# Variants of an antibody Fv against a SnoaL-like domain-containing protein

Target, a SnoaL-like domain-containing protein: MTMTMPGPIAKYFAADRTGGEAFADCFAETAIVRDEGQVHEGRAAILRWKSGASAKYSYTSEPFAIEQDGEKTIVLSHLTGNFPGSPIDLRYAFTLEGDRIARLEIGS

Starting Fv, with VH and VL each numbered sequentially: VH: EVQLVQSGAEVKKPGSSVKVSCKASGGSIKKLGISWVRQAPGQGLEWMGGILNFFGTINYAQKFQGRVTITADESTSTAYMELSSLRSEDTAVYYCARLLSVVPPEGGSWGQGTLVTVSS VL: NFMLTQPHSVSESPGKTVTISCTRSSGSIGNVPIYWYQQRPGSAPTTVIYRGDNRPSGVPDRFSGSIDSSSNSASLTISGLKTEDEADYYCQSFDLSTNSIVFGGGTKLTVL

Predicted starting complex, target first:
Amino acid sequence: MTMTMPGPIAKYFAADRTGGEAFADCFAETAIVRDEGQVHEGRAAILRWKSGASAKYSYTSEPFAIEQDGEKTIVLSHLTGNFPGSPIDLRYAFTLEGDRIARLEIGS
Amino acid sequence: EVQLVQSGAEVKKPGSSVKVSCKASGGSIKKLGISWVRQAPGQGLEWMGGILNFFGTINYAQKFQGRVTITADESTSTAYMELSSLRSEDTAVYYCARLLSVVPPEGGSWGQGTLVTVSS
Amino acid sequence: NFMLTQPHSVSESPGKTVTISCTRSSGSIGNVPIYWYQQRPGSAPTTVIYRGDNRPSGVPDRFSGSIDSSSNSASLTISGLKTEDEADYYCQSFDLSTNSIVFGGGTKLTVL
Repeated sequence: MTMTMPGPIAKYFAADRTGGEAFADCFAETAIVRDEGQVHEGRAAILRWKSGASAKYSYTSEPFAIEQDGEKTIVLSHLTGNFPGSPIDLRYAFTLEGDRIARLEIGS
Repeated sequence: EVQLVQSGAEVKKPGSSVKVSCKASGGSIKKLGISWVRQAPGQGLEWMGGILNFFGTINYAQKFQGRVTITADESTSTAYMELSSLRSEDTAVYYCARLLSVVPPEGGSWGQGTLVTVSS
Repeated sequence: NFMLTQPHSVSESPGKTVTISCTRSSGSIGNVPIYWYQQRPGSAPTTVIYRGDNRPSGVPDRFSGSIDSSSNSASLTISGLKTEDEADYYCQSFDLSTNSIVFGGGTKLTVL
């Protein structure tokens, strides 16, 4: 793999397997995640969102493409797991603030 | 194994429209991520647009914006490409194809092509 | 908004090795996967490399893909050339900023 990811984004995908404080730590304190039409504001809400998904399903996420689009960093990832519709490719739009994720939109 | 089978050749007059079909044998047509590509005689491949799974929408090349419409019918496992306001330079072979597959397609990832000839 | 540039033609003798380049005009070649297609005269294209270096079932291992970051290019290498390899070859990538597919201009391979 020759793809280079910014530190917080690499941390996001690495921590996706372990969750917990490492996962929350890649986000800014006031970060926003939009997923499936729902908005999760702040690290606590984001951690609850991640914990909920991890409780339902076991999956891996393998990023395979990255590009800049204005201030957003777009990542495509291949997800494989026991969720309905697996495997699937998802589009992640990250907005970074320093070394943290300020905003993440999944699916569009 | 998924196979893509396209509708037959067409001869059209300038100013008319053509609608080419692409039937998938096996699998959900919307999940396959079908794109449309054309090739004028002696020329290279030119992407027209497609249903791109990980973009989540139908996307069109700027050159064809406003003239091409791409649709899919899940019940018949068929994708369609309609090109309007035809001109003689639209004479080409039109292909449907799976251009962004992350999962390896066994067998053909391209349809056999549909020749569309635009002449008066 | 980037282009993929390929040589117009290449030629080589049976049994030898040929490399077809695919140079990206802006942005990193390694950020987005590269696909390669073979098109014999009168036929539809077929996929010979997907996602950089993967071969579909039935494509011989003498076909391989690679990336060179220093020249910002991808390459298709065909070793042990056979006369049946004579075809046009296209590289393809995608542009995440415009949600579009990008093809190279194509390379005619002649096996003499």

All structures and binding outcomes come from computed predictions of each variant's interface, not from measurement.

## Mutant 1: VH p.Val102Tyr

VH Val102, in CDR-H3, rests against target strand residues Phe64 and His78. In the prediction, p.Val102Tyr appears to improve binding. Tyrosine keeps that packing and adds a hydrogen bond to target Glu62, suggesting that the site rewards a ring with a polar tip. This mutant becomes the template, the design on which changes are made and against which they are judged.

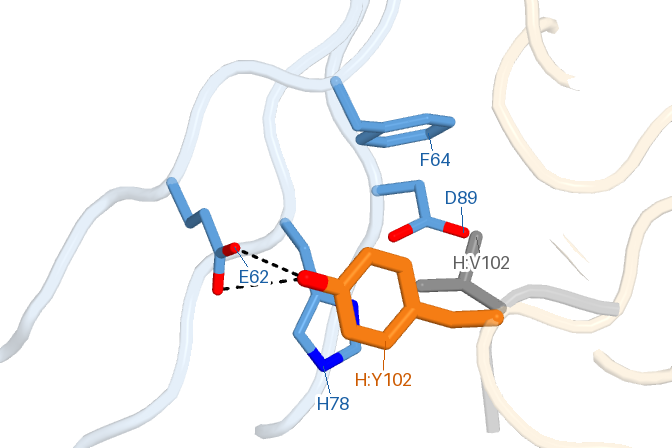
VH p.Val102Tyr, with the old side chain in gray, the new one in orange, and target Glu62, Phe64, His78 and Asp89 in blue. In every panel, a dashed line is a polar contact in that particular model; the text goes by what most predictions agree on, which may be fewer bonds.

## Mutant 2: VH p.Tyr102Gln

Glutamine replaces the tyrosine that contacts target Glu62, Phe64 and His78. The modelled binder is likely looser than the template, which is retained. Glutamine still meets Phe64 and His78 but misses Glu62. VL Pro33 also leaves target Ala65, and VL Leu96 loses its backbone hydrogen bond to target Glu67. A flexible amide probably lacks tyrosine's reach and rigidity.

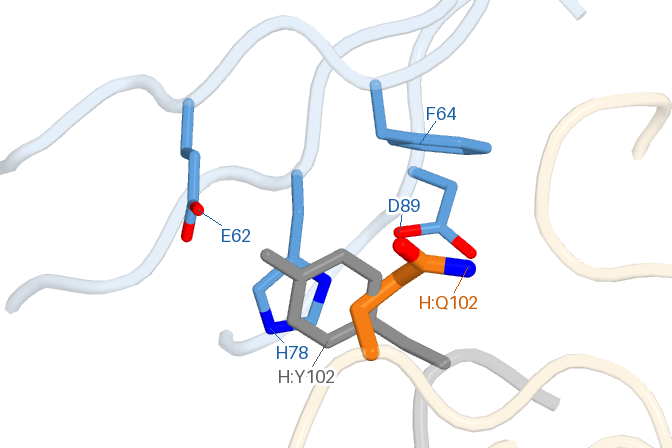
VH p.Tyr102Gln with target Glu62, Phe64, His78 and Asp89.

## Mutant 3: VH p.Tyr102Gly and VL p.Asn31His

One change removes the VH Tyr102 side chain. The other replaces VL Asn31, in CDR-L1, which hydrogen-bonds to the backbone of target Thr4 and lies against target Ile66, pairing with it backbone to backbone. Predicted affinity falls sharply, and neither change is kept. The Fv cannot be placed reliably, so no contacts are available to apportion the loss.

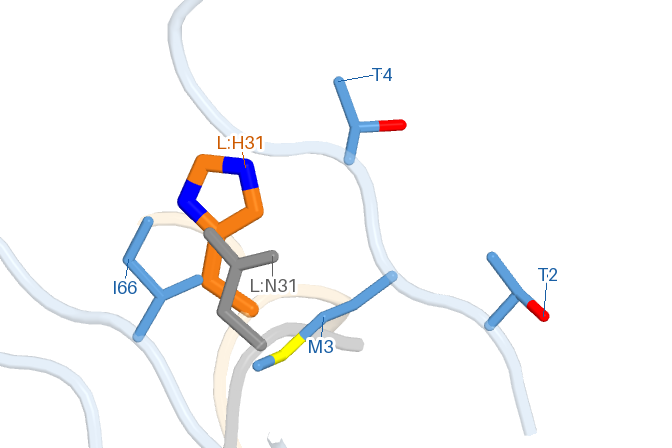
VL p.Asn31His with target Thr2, Met3, Thr4 and Ile66.

## Mutant 4: VH p.Tyr102Lys

A positive charge replaces the tyrosine bonded to target Glu62. If p.Tyr102Lys is applied, binding is expected to go down, so tyrosine stays. Lysine forms a salt bridge with Glu62 and touches target His78, but leaves target Phe64. VL Arg51 now meets Phe64, while VL Pro33 loses target Ala65. Charge pairing apparently cannot make up for the ring's packing.

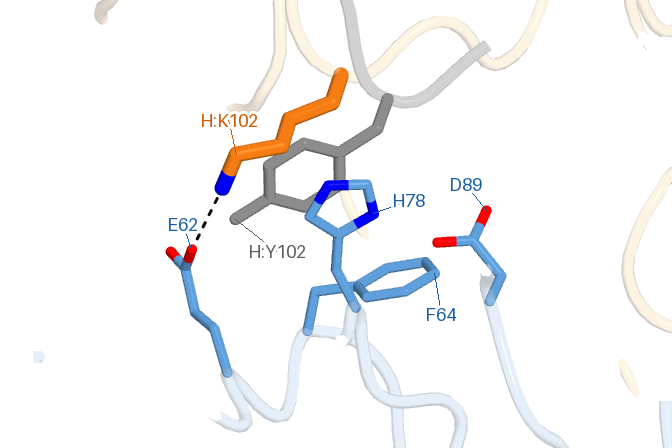
VH p.Tyr102Lys with target Glu62, Phe64, His78 and Asp89.

## Mutant 5: VL p.Val32Arg

VL Val32, in CDR-L1, only grazes target Ala65, Ile66 and Glu67. The change appears to impair predicted binding severely and is dropped. Arginine forms a salt bridge with Glu67 as VL Arg24 loses its own. VL Gly30 loses its backbone hydrogen bond to target Thr2, and VH Tyr102 gains packing against target Glu62. These exchanges do not readily explain so large a loss.

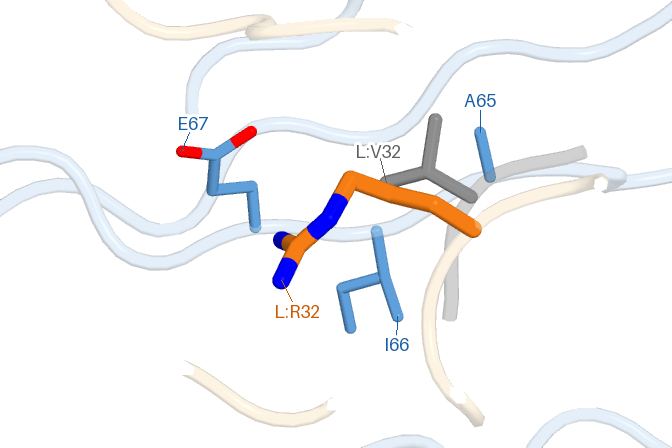
VL p.Val32Arg with target Ala65, Ile66 and Glu67.

## Mutant 6: VH p.Tyr102Val and VL p.Pro33Leu

VH Tyr102 reverts to valine, and leucine replaces the CDR-L1 proline lying on target Phe64 and Ala65. The binder is predicted to be far looser than the template, which stands. The pose shifts, leaving valine with only target His78 and leucine against target Met3 and Phe64. VL hydrogen bonds to target Thr2, Thr4 and Glu67 disappear. The reversion presumably undoes the earlier gain, and losing the rigid proline may add to the cost.

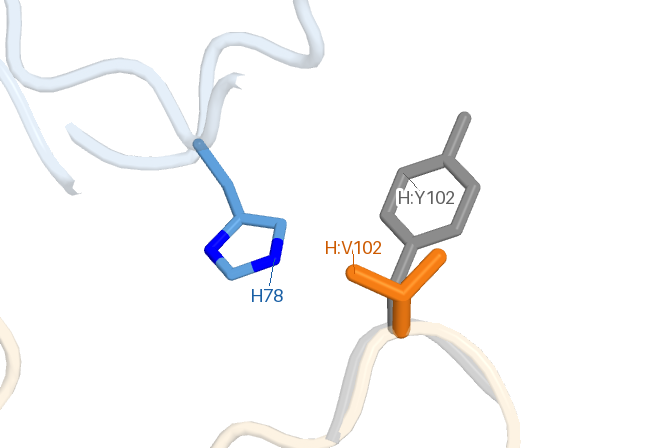
VH p.Tyr102Val with target His78, the old binder superposed on the new pose.

## Mutant 7: VL p.Gly30Met

The backbone of VL Gly30, in CDR-L1, hydrogen-bonds to target Thr2. Computed affinity is lower with methionine, so glycine remains. Methionine packs against Thr2 in place of that bond, and VL Val32 settles on target Ala65, but VL Asn31 loses its bond to target Thr4. The long side chain may disturb the fit of the target's N-terminal segment.

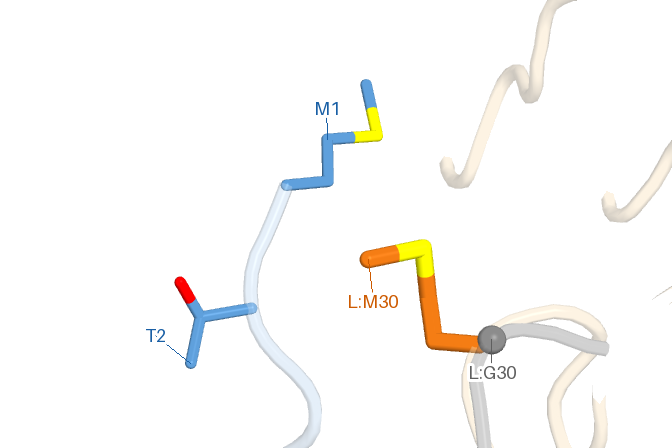
VL p.Gly30Met with target Met1 and Thr2.

## Mutant 8: VH p.Tyr102His and VL p.Asn31Val

A smaller ring replaces the tyrosine spanning target Glu62, Phe64 and His78, and a nonpolar residue replaces the asparagine holding target Thr4 and Ile66. If both changes are applied, binding is expected to drop steeply, and the template stays as it is. No dependable pose emerges. Valine has no side-chain group to bond with Thr4 and histidine may fall short of Glu62, but both explanations are conjecture.

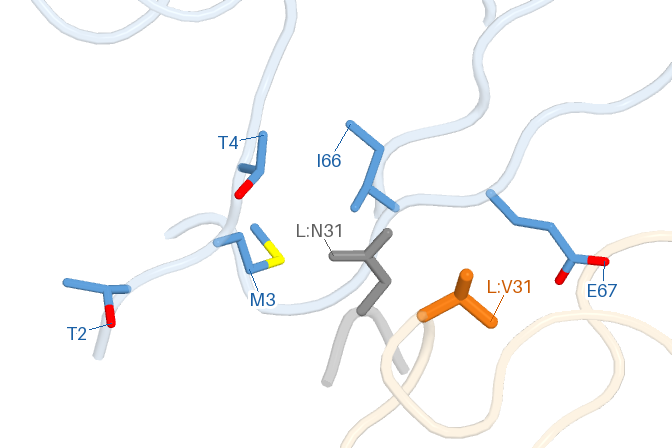
VL p.Asn31Val with target Thr2, Met3, Thr4, Ile66 and Glu67.

## Mutant 9: VH p.Phe54Leu and VL p.Asp95Arg

VH Phe54, in CDR-H2, lies against target Leu76 and Asp89, while VL Asp95, in CDR-L3, sits near the likewise negative target Glu67. The pair appears to improve modelled binding and enters the template. Leucine retains Asp89, and arginine only brushes Glu67. VL Ser97 gains backbone and side-chain hydrogen bonds to Glu67, although the VL Arg24 salt bridge and the VL Gly30 bond to target Thr2 are lost. Relief of charge repulsion is a plausible cause, but the changes are not separated.

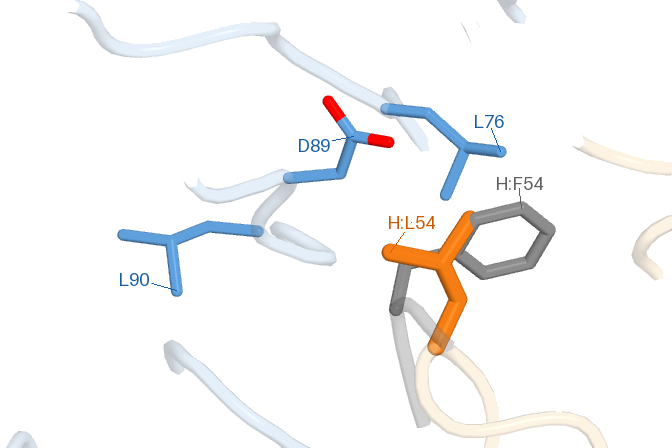
VH p.Phe54Leu with target Leu76, Asp89 and Leu90.

## Mutant 10: VH p.Leu54Lys and VL p.Val32Leu

VH Leu54 touches target Asp89, and VL Val32 skims target Ala65 to Glu67. The modelled binder is likely on par with the template, and neither change is adopted. Lysine hydrogen-bonds to the backbone of target Gly85 and Pro87 and rests on Ile88, while the new VL leucine scarcely reaches target Phe64. VL Phe94 loses target Ala65 and Leu76, and VL Ser97 loses its side-chain bond to Glu67. Gains and losses may cancel.

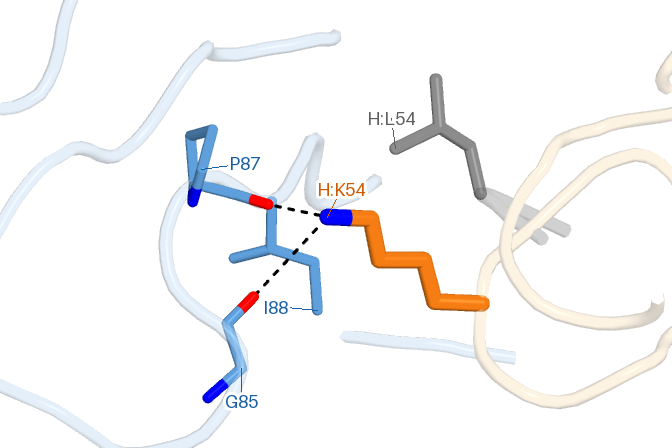
VH p.Leu54Lys with target Gly85, Pro87 and Ile88, the old binder superposed on the new pose.

## Mutant 11: VL p.Leu96Gly and VL p.Ser97Thr

In CDR-L3, Leu96 covers target Ala65, Ile66, Glu67, Ile74 and Leu76, and Ser97 bonds to Glu67 and touches target Asp69. Predicted affinity is far lower, and both changes are discarded. Glycine keeps only the backbone bond to Glu67, and threonine makes little contact. VL Phe94 loses Ala65, though VL Arg24 regains its salt bridge. Uncovering a largely hydrophobic patch probably matters, but this pair cannot assign the loss to either change.

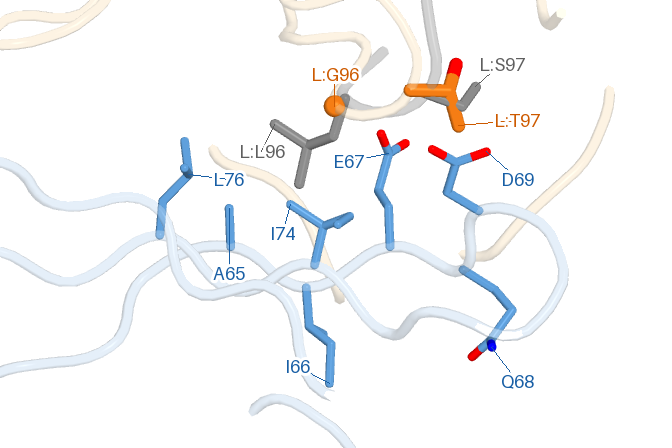
VL p.Leu96Gly and p.Ser97Thr with target Ala65 to Asp69, Ile74 and Leu76.

## Mutant 12: VH p.Leu54Asp and VL p.Gly30Val

VH Leu54 rests on target Asp89, and VL Gly30 now has only marginal contact with target Thr2 and Met3. If these changes are applied, binding is expected to stay about level, so the template is kept. Aspartate meets target Ile88 and bonds to the Asp89 backbone. Valine and VL Ser69 reach target Met1, and VH Phe55 reaches target Gly107, while VL Ser97 loses its backbone bond to target Glu67. Both changed positions seem able to find alternative partners.

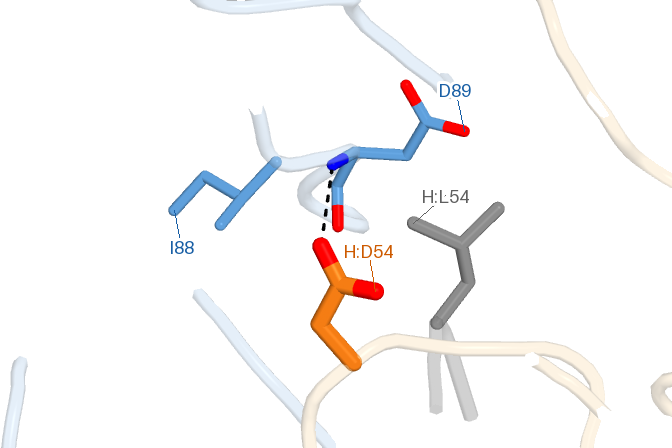
VH p.Leu54Asp with target Ile88 and Asp89, the old binder superposed on the new pose.

## Mutant 13: VH p.Leu54Tyr

Tyrosine replaces the leucine beside target Asp89. The change appears to have essentially no effect on predicted binding and is not carried forward. The ring lies against target Ile88 instead, probably an even trade at a permissive position.

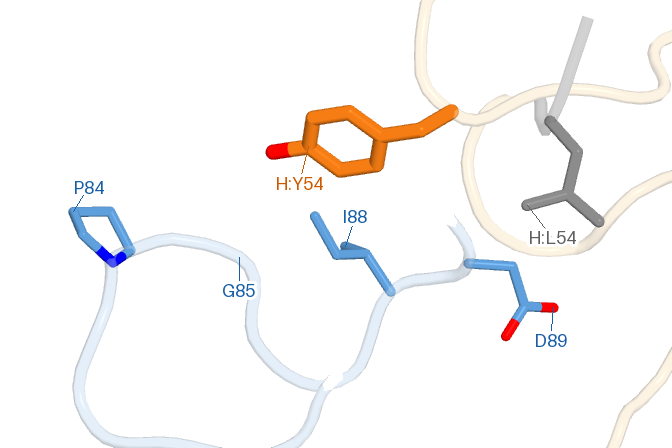
VH p.Leu54Tyr with target Pro84, Gly85, Ile88 and Asp89, the old binder superposed on the new pose.

## Mutant 14: VH p.Tyr102Asn and VL p.Asn31Leu

The outgoing side chains hydrogen-bond to target Glu62 and the target Thr4 backbone, respectively. The binder is predicted to be much looser than the template, which is retained. Packing against target Phe64, His78 and Ile66 survives, as does the backbone pairing with Ile66. The bonds to Glu62 and Thr4 vanish, along with the VL Ser97 side-chain bond to target Glu67. This suggests that packing alone is insufficient, though each change's share is unknown.

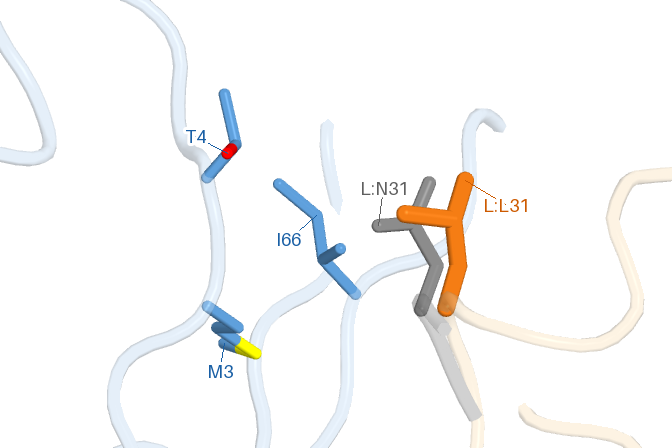
VL p.Asn31Leu with target Met3, Thr4 and Ile66.

## Mutant 15: VL p.Arg95Ser

VL Arg95 hardly engages target Glu67, despite their opposite charges. Computed affinity rises with serine, which joins the template. Serine hydrogen-bonds to Glu67, and VH Leu54 gains packing against target Leu90 and Arg91 and a backbone bond to Arg91. A short hydroxyl side chain seems to suit this spacing better than a long cationic one.

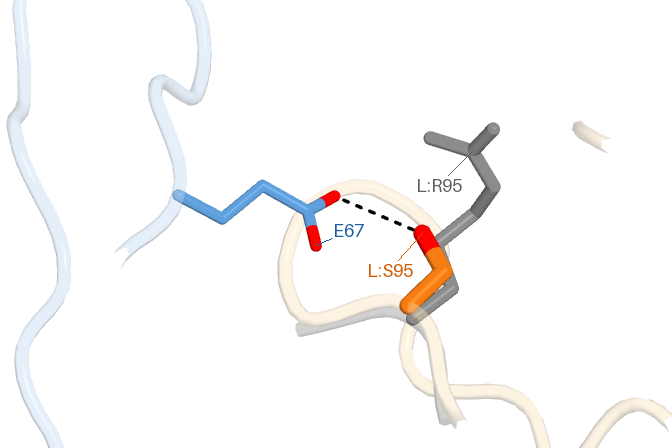
VL p.Arg95Ser with target Glu67.

## Mutant 16: VL p.Ser97Arg

VL Ser97 bonds to target Glu67 through backbone and side chain and touches target Asp69. If p.Ser97Arg is applied, binding is expected to stay roughly flat, and serine remains. Arginine keeps only the Asp69 contact. Either the lost bonds contribute little, or a positive charge near these acidic residues compensates. This tolerance points tentatively to p.Leu96Gly as the main cost in mutant 11.

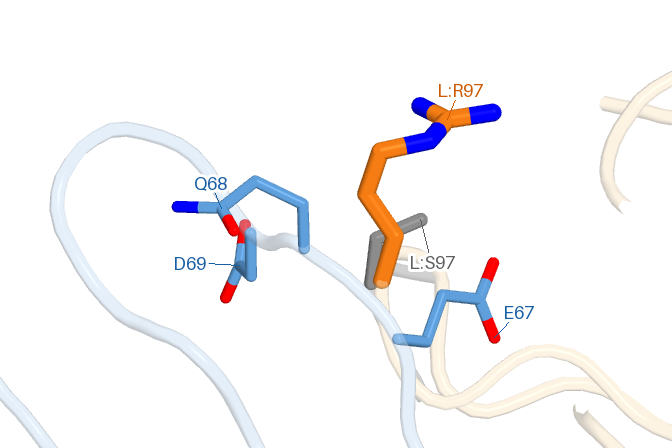
VL p.Ser97Arg with target Glu67, Gln68 and Asp69.

## VH p.Phe54Leu, VH p.Val102Tyr and VL p.Asp95Ser combined

Mutant 15 ranks best overall. It carries these three changes relative to the starting Fv and is predicted to bind far better, with a confidently modelled interface.

Its sequence: VH: EVQLVQSGAEVKKPGSSVKVSCKASGGSIKKLGISWVRQAPGQGLEWMGGILNLFGTINYAQKFQGRVTITADESTSTAYMELSSLRSEDTAVYYCARLLSYVPPEGGSWGQGTLVTVSS VL: NFMLTQPHSVSESPGKTVTISCTRSSGSIGNVPIYWYQQRPGSAPTTVIYRGDNRPSGVPDRFSGSIDSSSNSASLTISGLKTEDEADYYCQSFSLSTNSIVFGGGTKLTVL

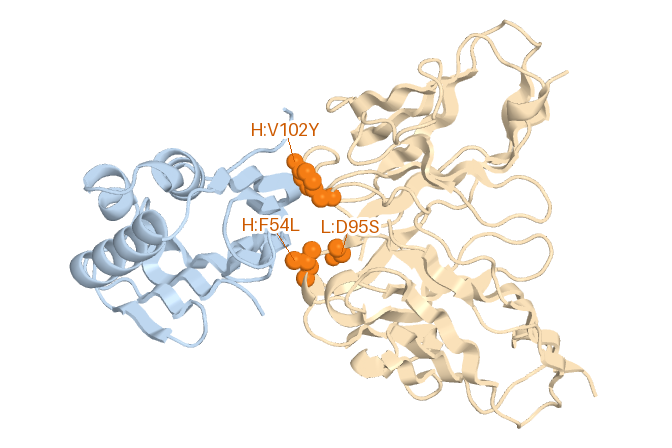
The whole complex, with the target in pale blue, the binder in pale orange and side chains that differ from the start as orange spheres.

The predictions favor a binder that covers the target's strand surface from Glu62 to His78, combining packing with well-placed hydrogen bonds. At VH 102 they favor tyrosine, which lies on target Phe64 and His78 while reaching Glu62. Valine, glutamine and lysine each do only part of this job. At VL 95 they favor serine, a small donor to target Glu67, over arginine, and an acidic residue there is probably best avoided.

Evidence from paired changes supports keeping asparagine at VL 31 for the target Thr4 backbone, proline at VL 33 against target Phe64 and Ala65, and hydrophobic leucine at VL 96 over target Ala65, Ile74 and Leu76. VH 54 accepts varied chemistry, and VL 97 accepts serine or arginine. The predictions disfavor methionine at VL 30 and arginine at VL 32, and at neither VL 32 nor VH 102 does a new salt bridge translate into better predicted binding.